Designing an antibody against the RNA-binding protein YhbY

The target is the ribosome assembly RNA-binding protein YhbY: MSSLSPKEKRRLADSVQQEAPHVHVGKRGLCSEVLDEIDRQLEAREVIKVRILKSALQVENCDRKTLAKKLAEAVGAEILDIRGLTAVLYRKRRLYKR

The starting antibody, with heavy (HC) and light (LC) variable domains each numbered sequentially, is: VH: QVQLQESGPGLVKPSETLSLTCTVSGGSVSDLVYFWGWIRQPPGKGLEWIGSIRSGSKGNYNPSLKSRVTISVDTSKNQFSLKMNSMTAADTAVYYCARAKPPQGSSSGSRHALLFDYWGQGTLVTVSS VL: QSALTQPPSVSGAPGQRVAISCTGSSANIGDGSAVHWYQQLPRTAPKLLIYGNDKRASGVPDRFSGSQSGTSASLVITGLQPEDEADYFCQSYDYRLRAHVFGTGTKVTVL

The predicted pose of the binder on its target:
């Protein structure tokens, strides 16, 4: 297995740039329900846009980049882009279900 | 830093329920990055995954065992546990608890292949009359 | 039949190279599931050695390396040392079995 190239990462991030966020992380912060939703969306779409609300940063007492990294780590996803309060996450599905 | 310690009975009678506890120190079972798992090894044989759980979520179980197995987390004691019903002689093994997480990066695929980075020392469970 | 098959044993003299194969199928390694490797010293718990096919866990010497191709994986030990005498297990995920699966295990003997 090989990592995505920088060009492939940009293409994937751009593919969801105009879409509404697929997941919001709000006042419940980093919780099992949010992680389960992110996992489900990644399995359905491979590339998702996650909106991190300021309330999530307050509850977690960390900055947006730190929270995005924790979310990605918890679901085994790669961060393709972080802009403002939005993170684009990627996780390749199993080849069988692709 | 993170340490895992199994505890529970070493002898179980056939048809009875095994109950094991894993005590976590140097880390938190509430850390949602991690899964908490049970793996067993019959004497002189290979390793078998029993199941794993993220705090606050449903457990994931080996389908070959799923009707008999429950894994749960006790955040107040910083522990997680294994219950396995209807024990038979074939269930005699060393039982390990372990911490797990998904591998990182786009090349790792889905999170299905958890890596198990810290293990307890193991506890022998013998099923005998 | 095991989902991941390894040779029962391999041996080498100190300083030599040994390789351990892990043969899977399209249901596991061939599906793109990552392969991890564990070292089990006598009478101890397994210890994570290699993860994500080719990444060394913390503290693991660079004489250990892993690779994956097609439906198989390999662990290579160069510069074999006496302390490398142990059992080695590969591990992945099998979507047909819906389980994490471990290889049959390989005993490495240092001559």
């Amino acid at each position: 297995m090989s990592s995505l190239s920088p060009k492939e990462k940009r293409r994937l991030a751009d593919s969801v740039q105009q879409e509404a966020p697929h997941v919001h992380v709000g006042k419940r912060g980093l919780c099992s329900e949010v992680l389960d939703e992110i996992d489900r969306q990644l399995e359905a779409r491979e590339v998702i846009k996650v909106r991190i609300l300021k309330s999530a940063l307050q509850v977690e007492n960390c900055d947006r980049k730190t929270l995005a990294k924790k979310l990605a780590e918890a679901v085994g996803a790669e961060i393709l882009d972080i802009r403002g309060l939005t993170a684009v996450l990627y996780r390749k599905r199993r080849l069988y279900k692709r | 830093q993170v340490q895992l310690q199994e505890s529970g009975p070493g002898l179980v009678k056939p048809s009875e329920t095994l109950s094991l506890t894993c005590t976590v120190s140097g880390g938190s079972v509430s850390d949602l990055v991690y899964f908490w798992g049970w793996i067993r090894q019959p004497p002189g044989k290979g390793l078998e995954w029993i199941g794993s759980i993220r705090s606050g979520s449903k457990g994931n179980y080996n389908p070959s065992l799923k009707s008999r197995v429950t894994i749960s987390v006790d955040t107040s004691k910083n522990q997680f546990s294994l219950k396995m019903n209807s024990m038979t002689a074939a269930d005699t093994a060393v039982y390990y608890c372990a911490r797990a997480k998904p591998p990182q990066g786009s090349s790792s695929g889905s999170r299905h292949a958890l890596l198990f980075d810290y293990w307890g020392q193991g506890t022998l469970v013998t099923v005998s009359s | 039949q095991s989902a991941l098959t390894q040779p029962p044993s391999v041996s080498g003299a100190p300083g030599q190279r040994v390789a351990i194969s892990c043969t899977g199928s399209s249901a596991n390694i061939g599906d793109g599931s990552a392969v991890h490797w564990y070292q089990q010293l006598p009478r101890t718990a397994p210890k994570l050695l290699i993860y994500g096919n080719d990444k060394r866990a913390s503290g693991v010497p660079d004489r250990f390396s892993g690779s994956q191709s097609g439906t198989s994986a390999s662990l290579v030990i160069t510069g074999l040392q006496p302390e490398d005498e142990a059992d080695y297990f590969c591990q992945s995920y099998d979507y047909r079995l819906r389980a994490h699966v471990f290889g049959t295990g390989t005993k490495v003997t240092v001559l």

All structures and binding effects here are model predictions, and experiments might show something different.

What happens with HC Ser57→Arg, HC Gln104→Asn and LC Tyr95→Leu? Ser57 grazes target Ser32 and Asp36, Gln104 hydrogen-bonds to the backbone of target Glu73, and Tyr95 rests against target Arg94 and Tyr96. Predicted affinity falls, so the start remains the working design. The pose shifts and Arg57 forms a salt bridge with Asp36, but the shorter Asn104 loses Glu73 and Leu95 loses Tyr96, which may outweigh the gain.

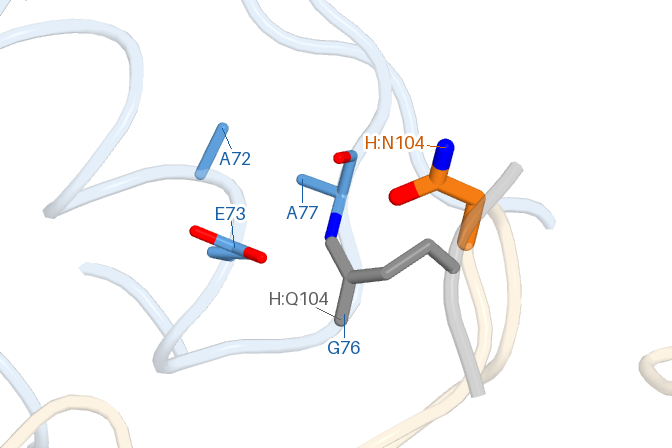
HC Gln104→Asn near Glu73 and Gly76, with the old side chain gray, the new one orange and target residues blue. These views use one predicted model apiece and draw its polar contacts as dashes; only those that persist from model to model count as bonds in the text.

How do HC Arg54→Phe, Gly56→His and Pro103→Ile fare with LC Gly30→Ser? In CDR-H2, Arg54 contacts target Leu35 and bonds to the Ala74 backbone, while Gly56 bonds to target Ser32. The other two barely reach the target. The modelled interaction gets much weaker, with no reliable pose. Phenylalanine cannot donate arginine's hydrogen bond, which is one possible cause.

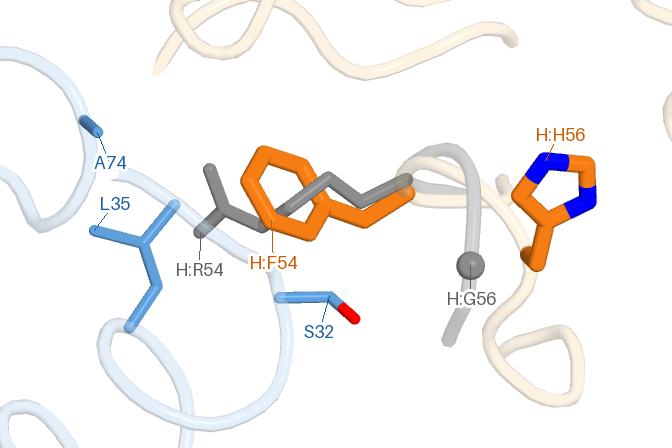
HC Arg54→Phe and Gly56→His, overlaid on the earlier pose near target Ser32, Leu35 and Ala74.

What about HC Arg54→His, Ser106→Asn and Gly109→Asn with LC Tyr95→Trp? Arg54 and Tyr95 hold the contacts just described, while the two CDR-H3 residues brush target Lys92. The set is predicted to be very harmful, and its placement is uncertain. Histidine may lack arginine's reach, though any of these edits could contribute.

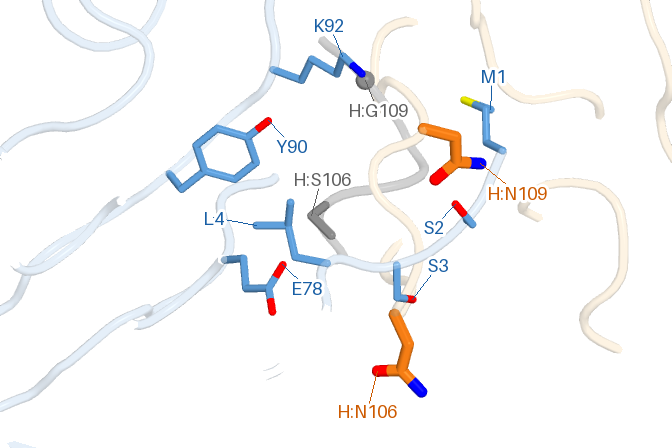
HC Ser106→Asn and Gly109→Asn, overlaid on the earlier pose near target Ser2, Glu78 and Lys92.

Where do HC Ser57→His, LC Asp31→Val and LC Gly32→Trp lead? Asp31, in CDR-L1, lies against target Arg94 and bonds to the backbone of Leu95 and Tyr96, while the others make only glancing contact. Predicted affinity falls sharply, and no dependable pose emerges. Branched or bulky groups may crowd the loop's approach to the target's C-terminal tail.

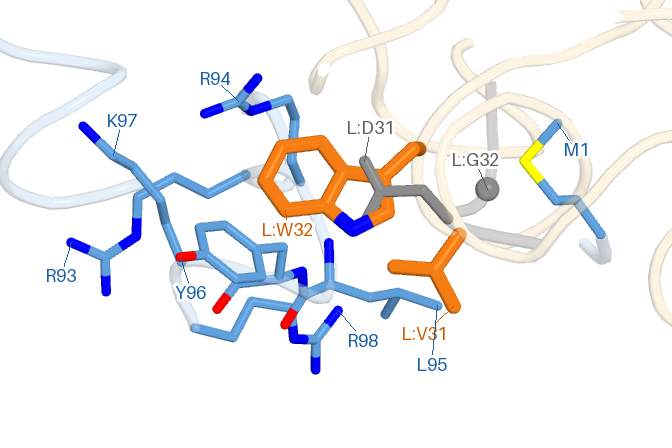
LC Asp31→Val and Gly32→Trp, overlaid on the earlier pose near target Arg94, Leu95 and Tyr96.

What follows from HC Val33→Ile, Gln104→Arg and His112→Met with LC Ala99→Thr? Val33 and Gln104 both meet target Glu73, and the others have no lasting target contact. The modelled interaction becomes far weaker. Arginine might seem a natural partner for glutamate, but without a trustworthy pose the cause stays unclear.

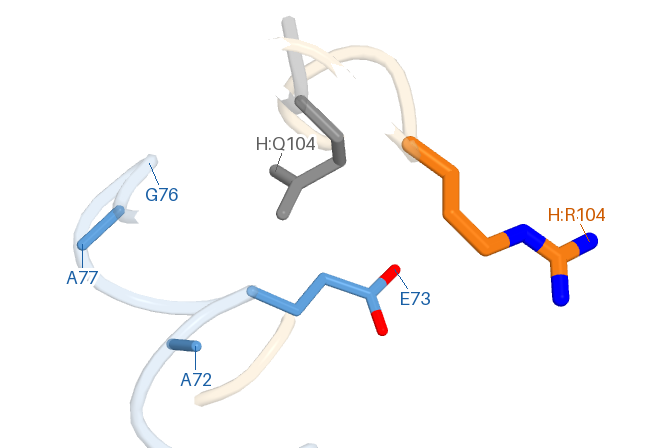
HC Gln104→Arg near target Glu73, Gly76 and Ala77.

How does HC Val33→Arg combine with LC Asp31→Trp? The valine sits against target Glu73, and the aspartate bonds to the target's tail. The pair is predicted to be strongly harmful, leaving the docking uncertain. Both replacements are much larger, so crowding is plausible.

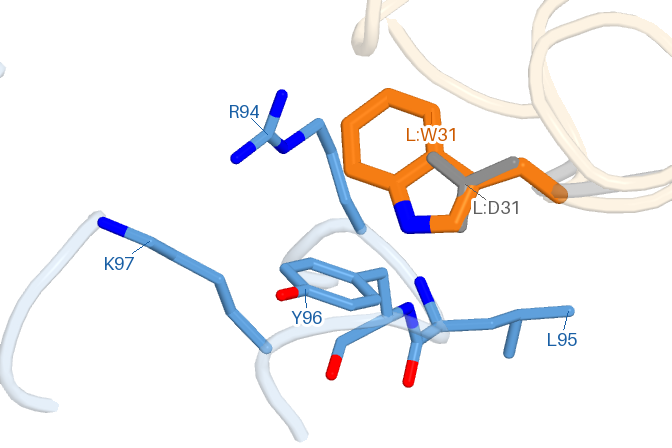
LC Asp31→Trp, overlaid on the earlier pose near target Arg94, Leu95 and Tyr96.

What do HC Ser106→Phe, HC Ser110→Thr and LC Ala34→Leu do? Ser106 skims the target's N-terminus, Ser110 skims target Arg91, Lys92 and Arg94, and Ala34 has no steady partner. Predicted affinity drops. Phe106 now meets target Ser2 and Thr110 meets Arg94, while HC Lys101 loses its salt bridge to target Glu73. These mixed changes offer no clear explanation.

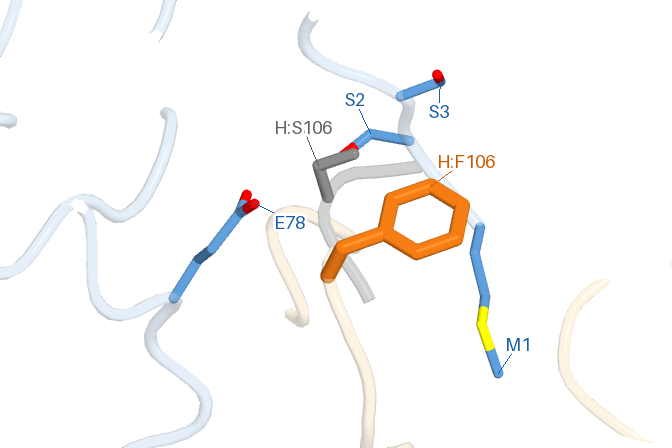
HC Ser106→Phe near target Ser2 and Glu78, with the old binder overlaid on the new pose.

What is the effect of HC Gly56→Thr, HC Gln104→Asn and LC Asn53→Pro? Gly56 bonds to target Ser32, Gln104 bonds to target Glu73, and Asn53 grazes target Met1. The modelled interaction weakens greatly, with no credible pose. Threonine and proline both restrict backbone shape and might distort their loops.

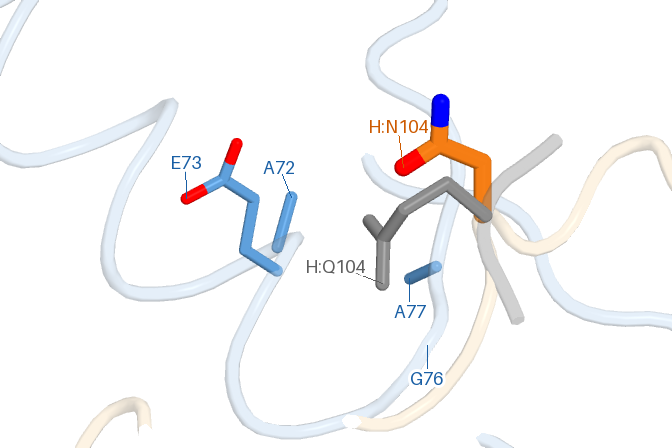
HC Gln104→Asn beside target Glu73, Gly76 and Ala77.

And HC Leu32→Ile and Gly56→Arg with LC Tyr95→Asn? Leu32 nestles against target Cys31 and Leu35, Gly56 bonds to target Ser32, and Tyr95 covers target Arg94 and Tyr96. This variant is predicted to be harmful. Ile32 touches target Leu30, Leu35 and Lys70, and Arg56 keeps the backbone bond. Asn95 hardly reaches Arg94, however, and LC Asp31 loses its bond to target Leu95, suggesting a looser hold on the tail.

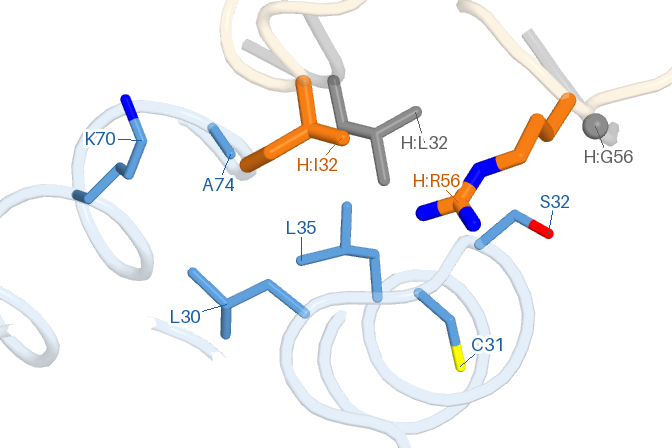
HC Leu32→Ile and Gly56→Arg near target Leu30, Ser32 and Leu35.

What comes of LC Asp31→Asn and Arg98→Asp? Asp31 bonds to the backbone of target Leu95 and Tyr96, while Arg98 has no steady contact. Predicted affinity rises, and this becomes the working design. Asn31 keeps those bonds and adds a backbone-to-backbone bond with Leu95. The pose shifts, giving HC Gln104, Gly105 and Ser110 new hydrogen bonds to target Ala77, Gly76 and Asp39, respectively. Better seating probably helps, though neither edit can be credited alone.

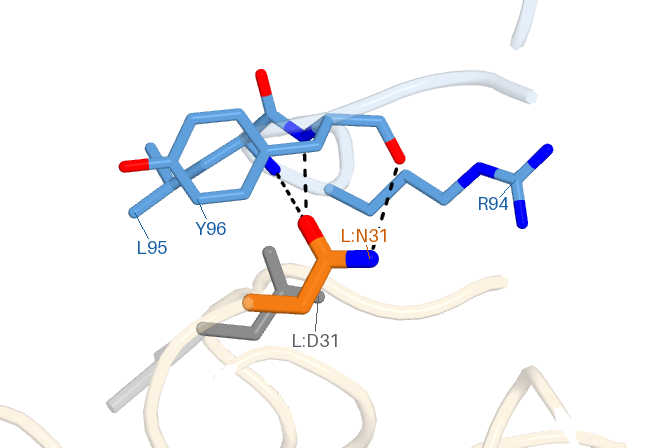
LC Asp31→Asn beside target Arg94, Leu95 and Tyr96.

How does this design respond to HC Gly56→Asp and LC Tyr95→Ser? Gly56 still bonds to target Ser32, and Tyr95 lies against target Arg94. The modelled interaction gets weaker. Asp56 bonds to Ser32's side chain and backbone, but Ser95 trades Arg94 for target Arg98, and LC Asn31 loses its side-chain bonds to the tail. The tyrosine may help keep that tail in place.

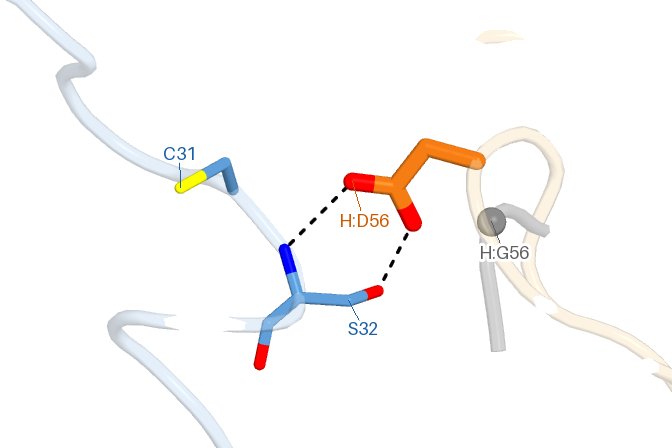
HC Gly56→Asp beside target Cys31 and Ser32.

What results from HC Leu32→Ala, Lys101→Trp and Ser108→Gly? Leu32 contacts target Leu30, Cys31 and Leu35, Lys101 pairs with target Glu73, and Ser108 brushes target Arg91 and Lys92. The combination is predicted to be helpful and is carried forward. Ala32 keeps only Leu30 and Trp101 has no steady contact, but the Gly108 backbone bonds to Arg91 and Lys92. Glycine's flexibility may let CDR-H3 settle closer, and the salt bridge appears dispensable.

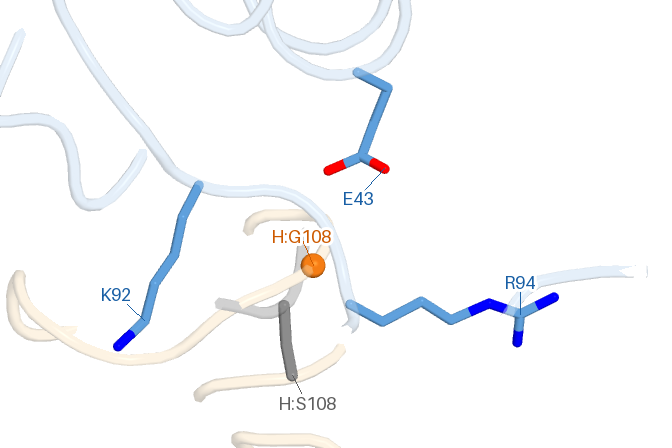
HC Ser108→Gly near target Glu43, Lys92 and Arg94.

What if HC Gly105→Ser and Gly108→Tyr join LC Tyr95→Ser? Both glycines bond through their backbones to target Lys92, and Tyr95 touches target Arg94. Predicted affinity falls steeply, with no reliable pose. Side chains may obstruct the loop's close approach, although the lost tyrosine could also matter.

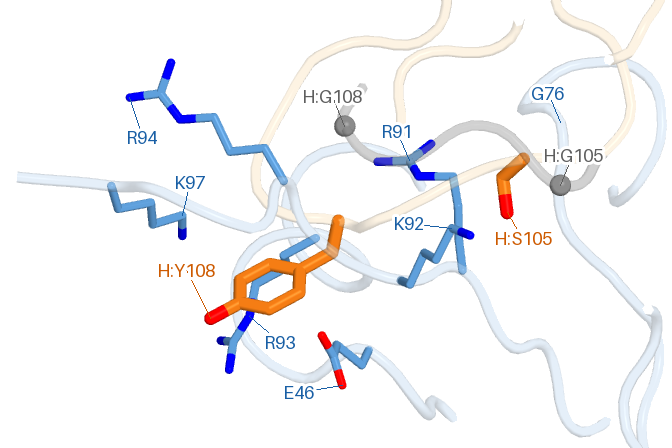
HC Gly108→Tyr and Gly105→Ser, overlaid on the earlier pose near target Gly76, Arg91 and Lys92.

How do HC Ser107→Asp and Gly109→Asn work with LC Asn31→Phe and Asn53→Tyr? In that order, the old residues touch target Lys92, bond to Glu43, bond to the tail's backbone, and graze Met1. The modelled interaction gets much weaker. Asp107 gains a salt bridge to target Arg94, and Asn109 keeps the Glu43 bond. Phe31 lies along the tail and bonds to Arg94 but loses the Leu95 and Tyr96 bonds, perhaps a poor trade.

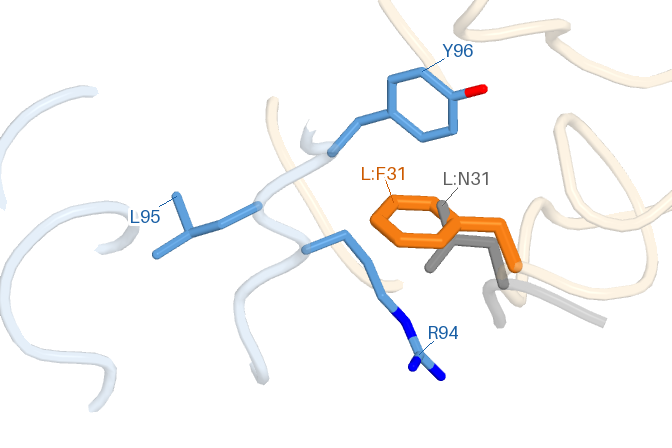
LC Asn31→Phe beside target Arg94, Leu95 and Tyr96.

What about HC Val33→Ile, Gly105→Tyr and Gly108→Ser? Val33 contacts target Glu73 and Ala74, and both glycines bond to target Lys92. The edits are predicted to be very harmful, and the pose is uncertain. Ser108 was accommodated in the starting design, so suspicion falls more on the added bulk at 33 or 105.

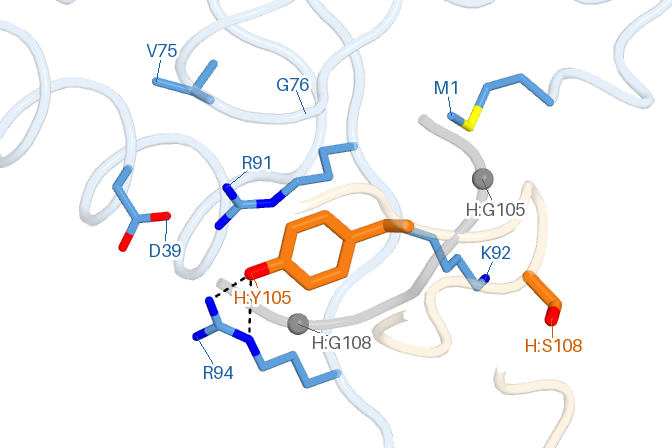
HC Gly105→Tyr and Gly108→Ser near target Gly76, Arg91 and Lys92.

What happens with HC Ala32→Leu, Ser55→Asp and Gly109→Pro plus LC Asn31→Gly? Ala32 touches target Leu30, Ser55 grazes target Ser32, Gly109 bonds to target Glu43, and Asn31 grips the tail. Predicted affinity rises, making this the working design. Leu32 regains target Cys31 and Leu35, Asp55 stays peripheral, and Pro109 rests against Glu43. Gly31 keeps only the backbone bond to target Leu95, while LC Ala27 and Tyr95 close on target Tyr96. Improved packing, and perhaps a stiffer CDR-H3, may outweigh the lost hydrogen bonds.

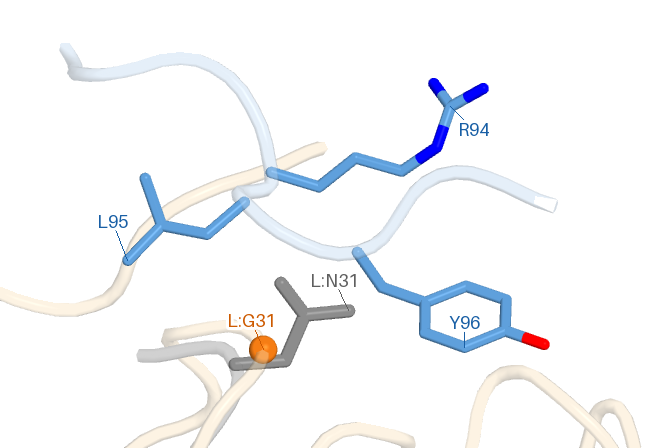
LC Asn31→Gly beside target Arg94, Leu95 and Tyr96.

Where do HC Ser110→Tyr, LC Ser26→Val and LC Arg96→Asp take it? Ser110 bonds to target Asp39 through both side chain and backbone, and the LC residues skim target Tyr96. The modelled interaction weakens, so the edits are dropped. Tyr110 reaches target Asp36 but gives up the side-chain bond to Asp39. Val26 meets Tyr96, and Asp96 forms a salt bridge with target Arg98. The added contacts do not explain the decline.

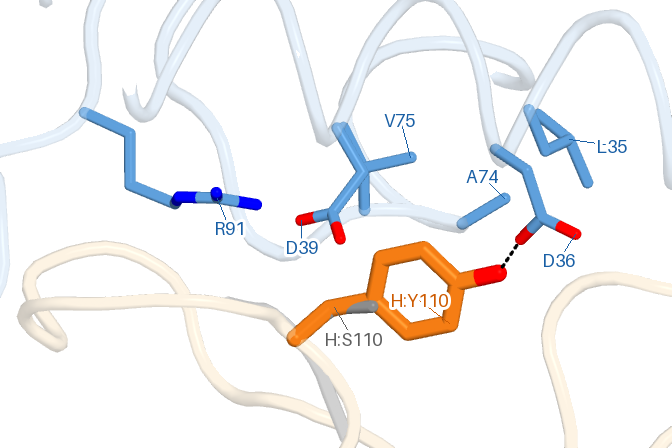
HC Ser110→Tyr near target Asp36, Asp39 and Val75.

The best design carries HC Ser55→Asp, Lys101→Trp, Ser108→Gly and Gly109→Pro with LC Asp31→Gly and Arg98→Asp. It has a confidently modelled interface and is predicted to bind far better than the start: VH: QVQLQESGPGLVKPSETLSLTCTVSGGSVSDLVYFWGWIRQPPGKGLEWIGSIRDGSKGNYNPSLKSRVTISVDTSKNQFSLKMNSMTAADTAVYYCARAWPPQGSSGPSRHALLFDYWGQGTLVTVSS VL: QSALTQPPSVSGAPGQRVAISCTGSSANIGGGSAVHWYQQLPRTAPKLLIYGNDKRASGVPDRFSGSQSGTSASLVITGLQPEDEADYFCQSYDYRLDAHVFGTGTKVTVL

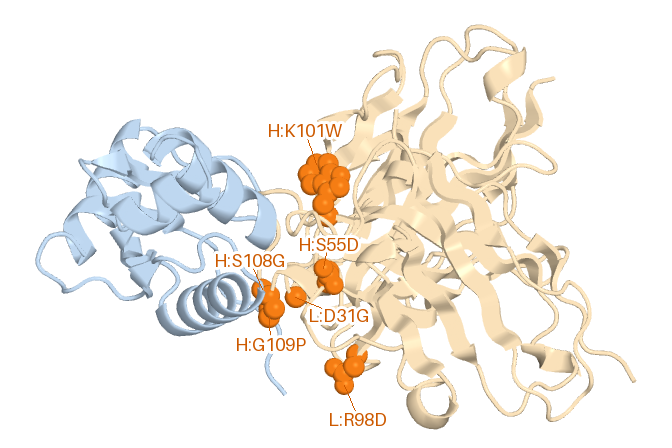
The final complex, with the target pale blue, the binder pale orange and side chains that differ from the start as orange spheres.

Because edits came in groups, the lessons for single positions are inferences. Against the target's helices, the predictions favor modest hydrophobic residues: HC Leu32 on Cys31 and Leu35, HC Val33 on Glu73, and HC Pro102 on Val75 and Gly76. They also favor keeping HC Arg54 and Gln104, long polar side chains that reach the backbone of target Ala74 and Ala77, and HC Gly56 beside target Ser32.

At the CDR-H3 tip, the predictions favor compact residues: Gly105, Gly108 for backbone bonds to target Arg91 and Lys92, Pro109 against target Glu43, and Ser110 bonding to target Asp39. The target's tail appears to want glycine or a small polar residue at LC 31 beside its Leu95, and LC Tyr95 against its Arg94 and Tyr96.

The predictions argue against bulky hydrophobic groups at LC 31, enlarging HC Val33 or the glycines at HC 56 and 105, and replacing HC Arg54, HC Gln104 or LC Tyr95. They give little support to chasing new salt bridges, since every variant that gained one had lower predicted affinity.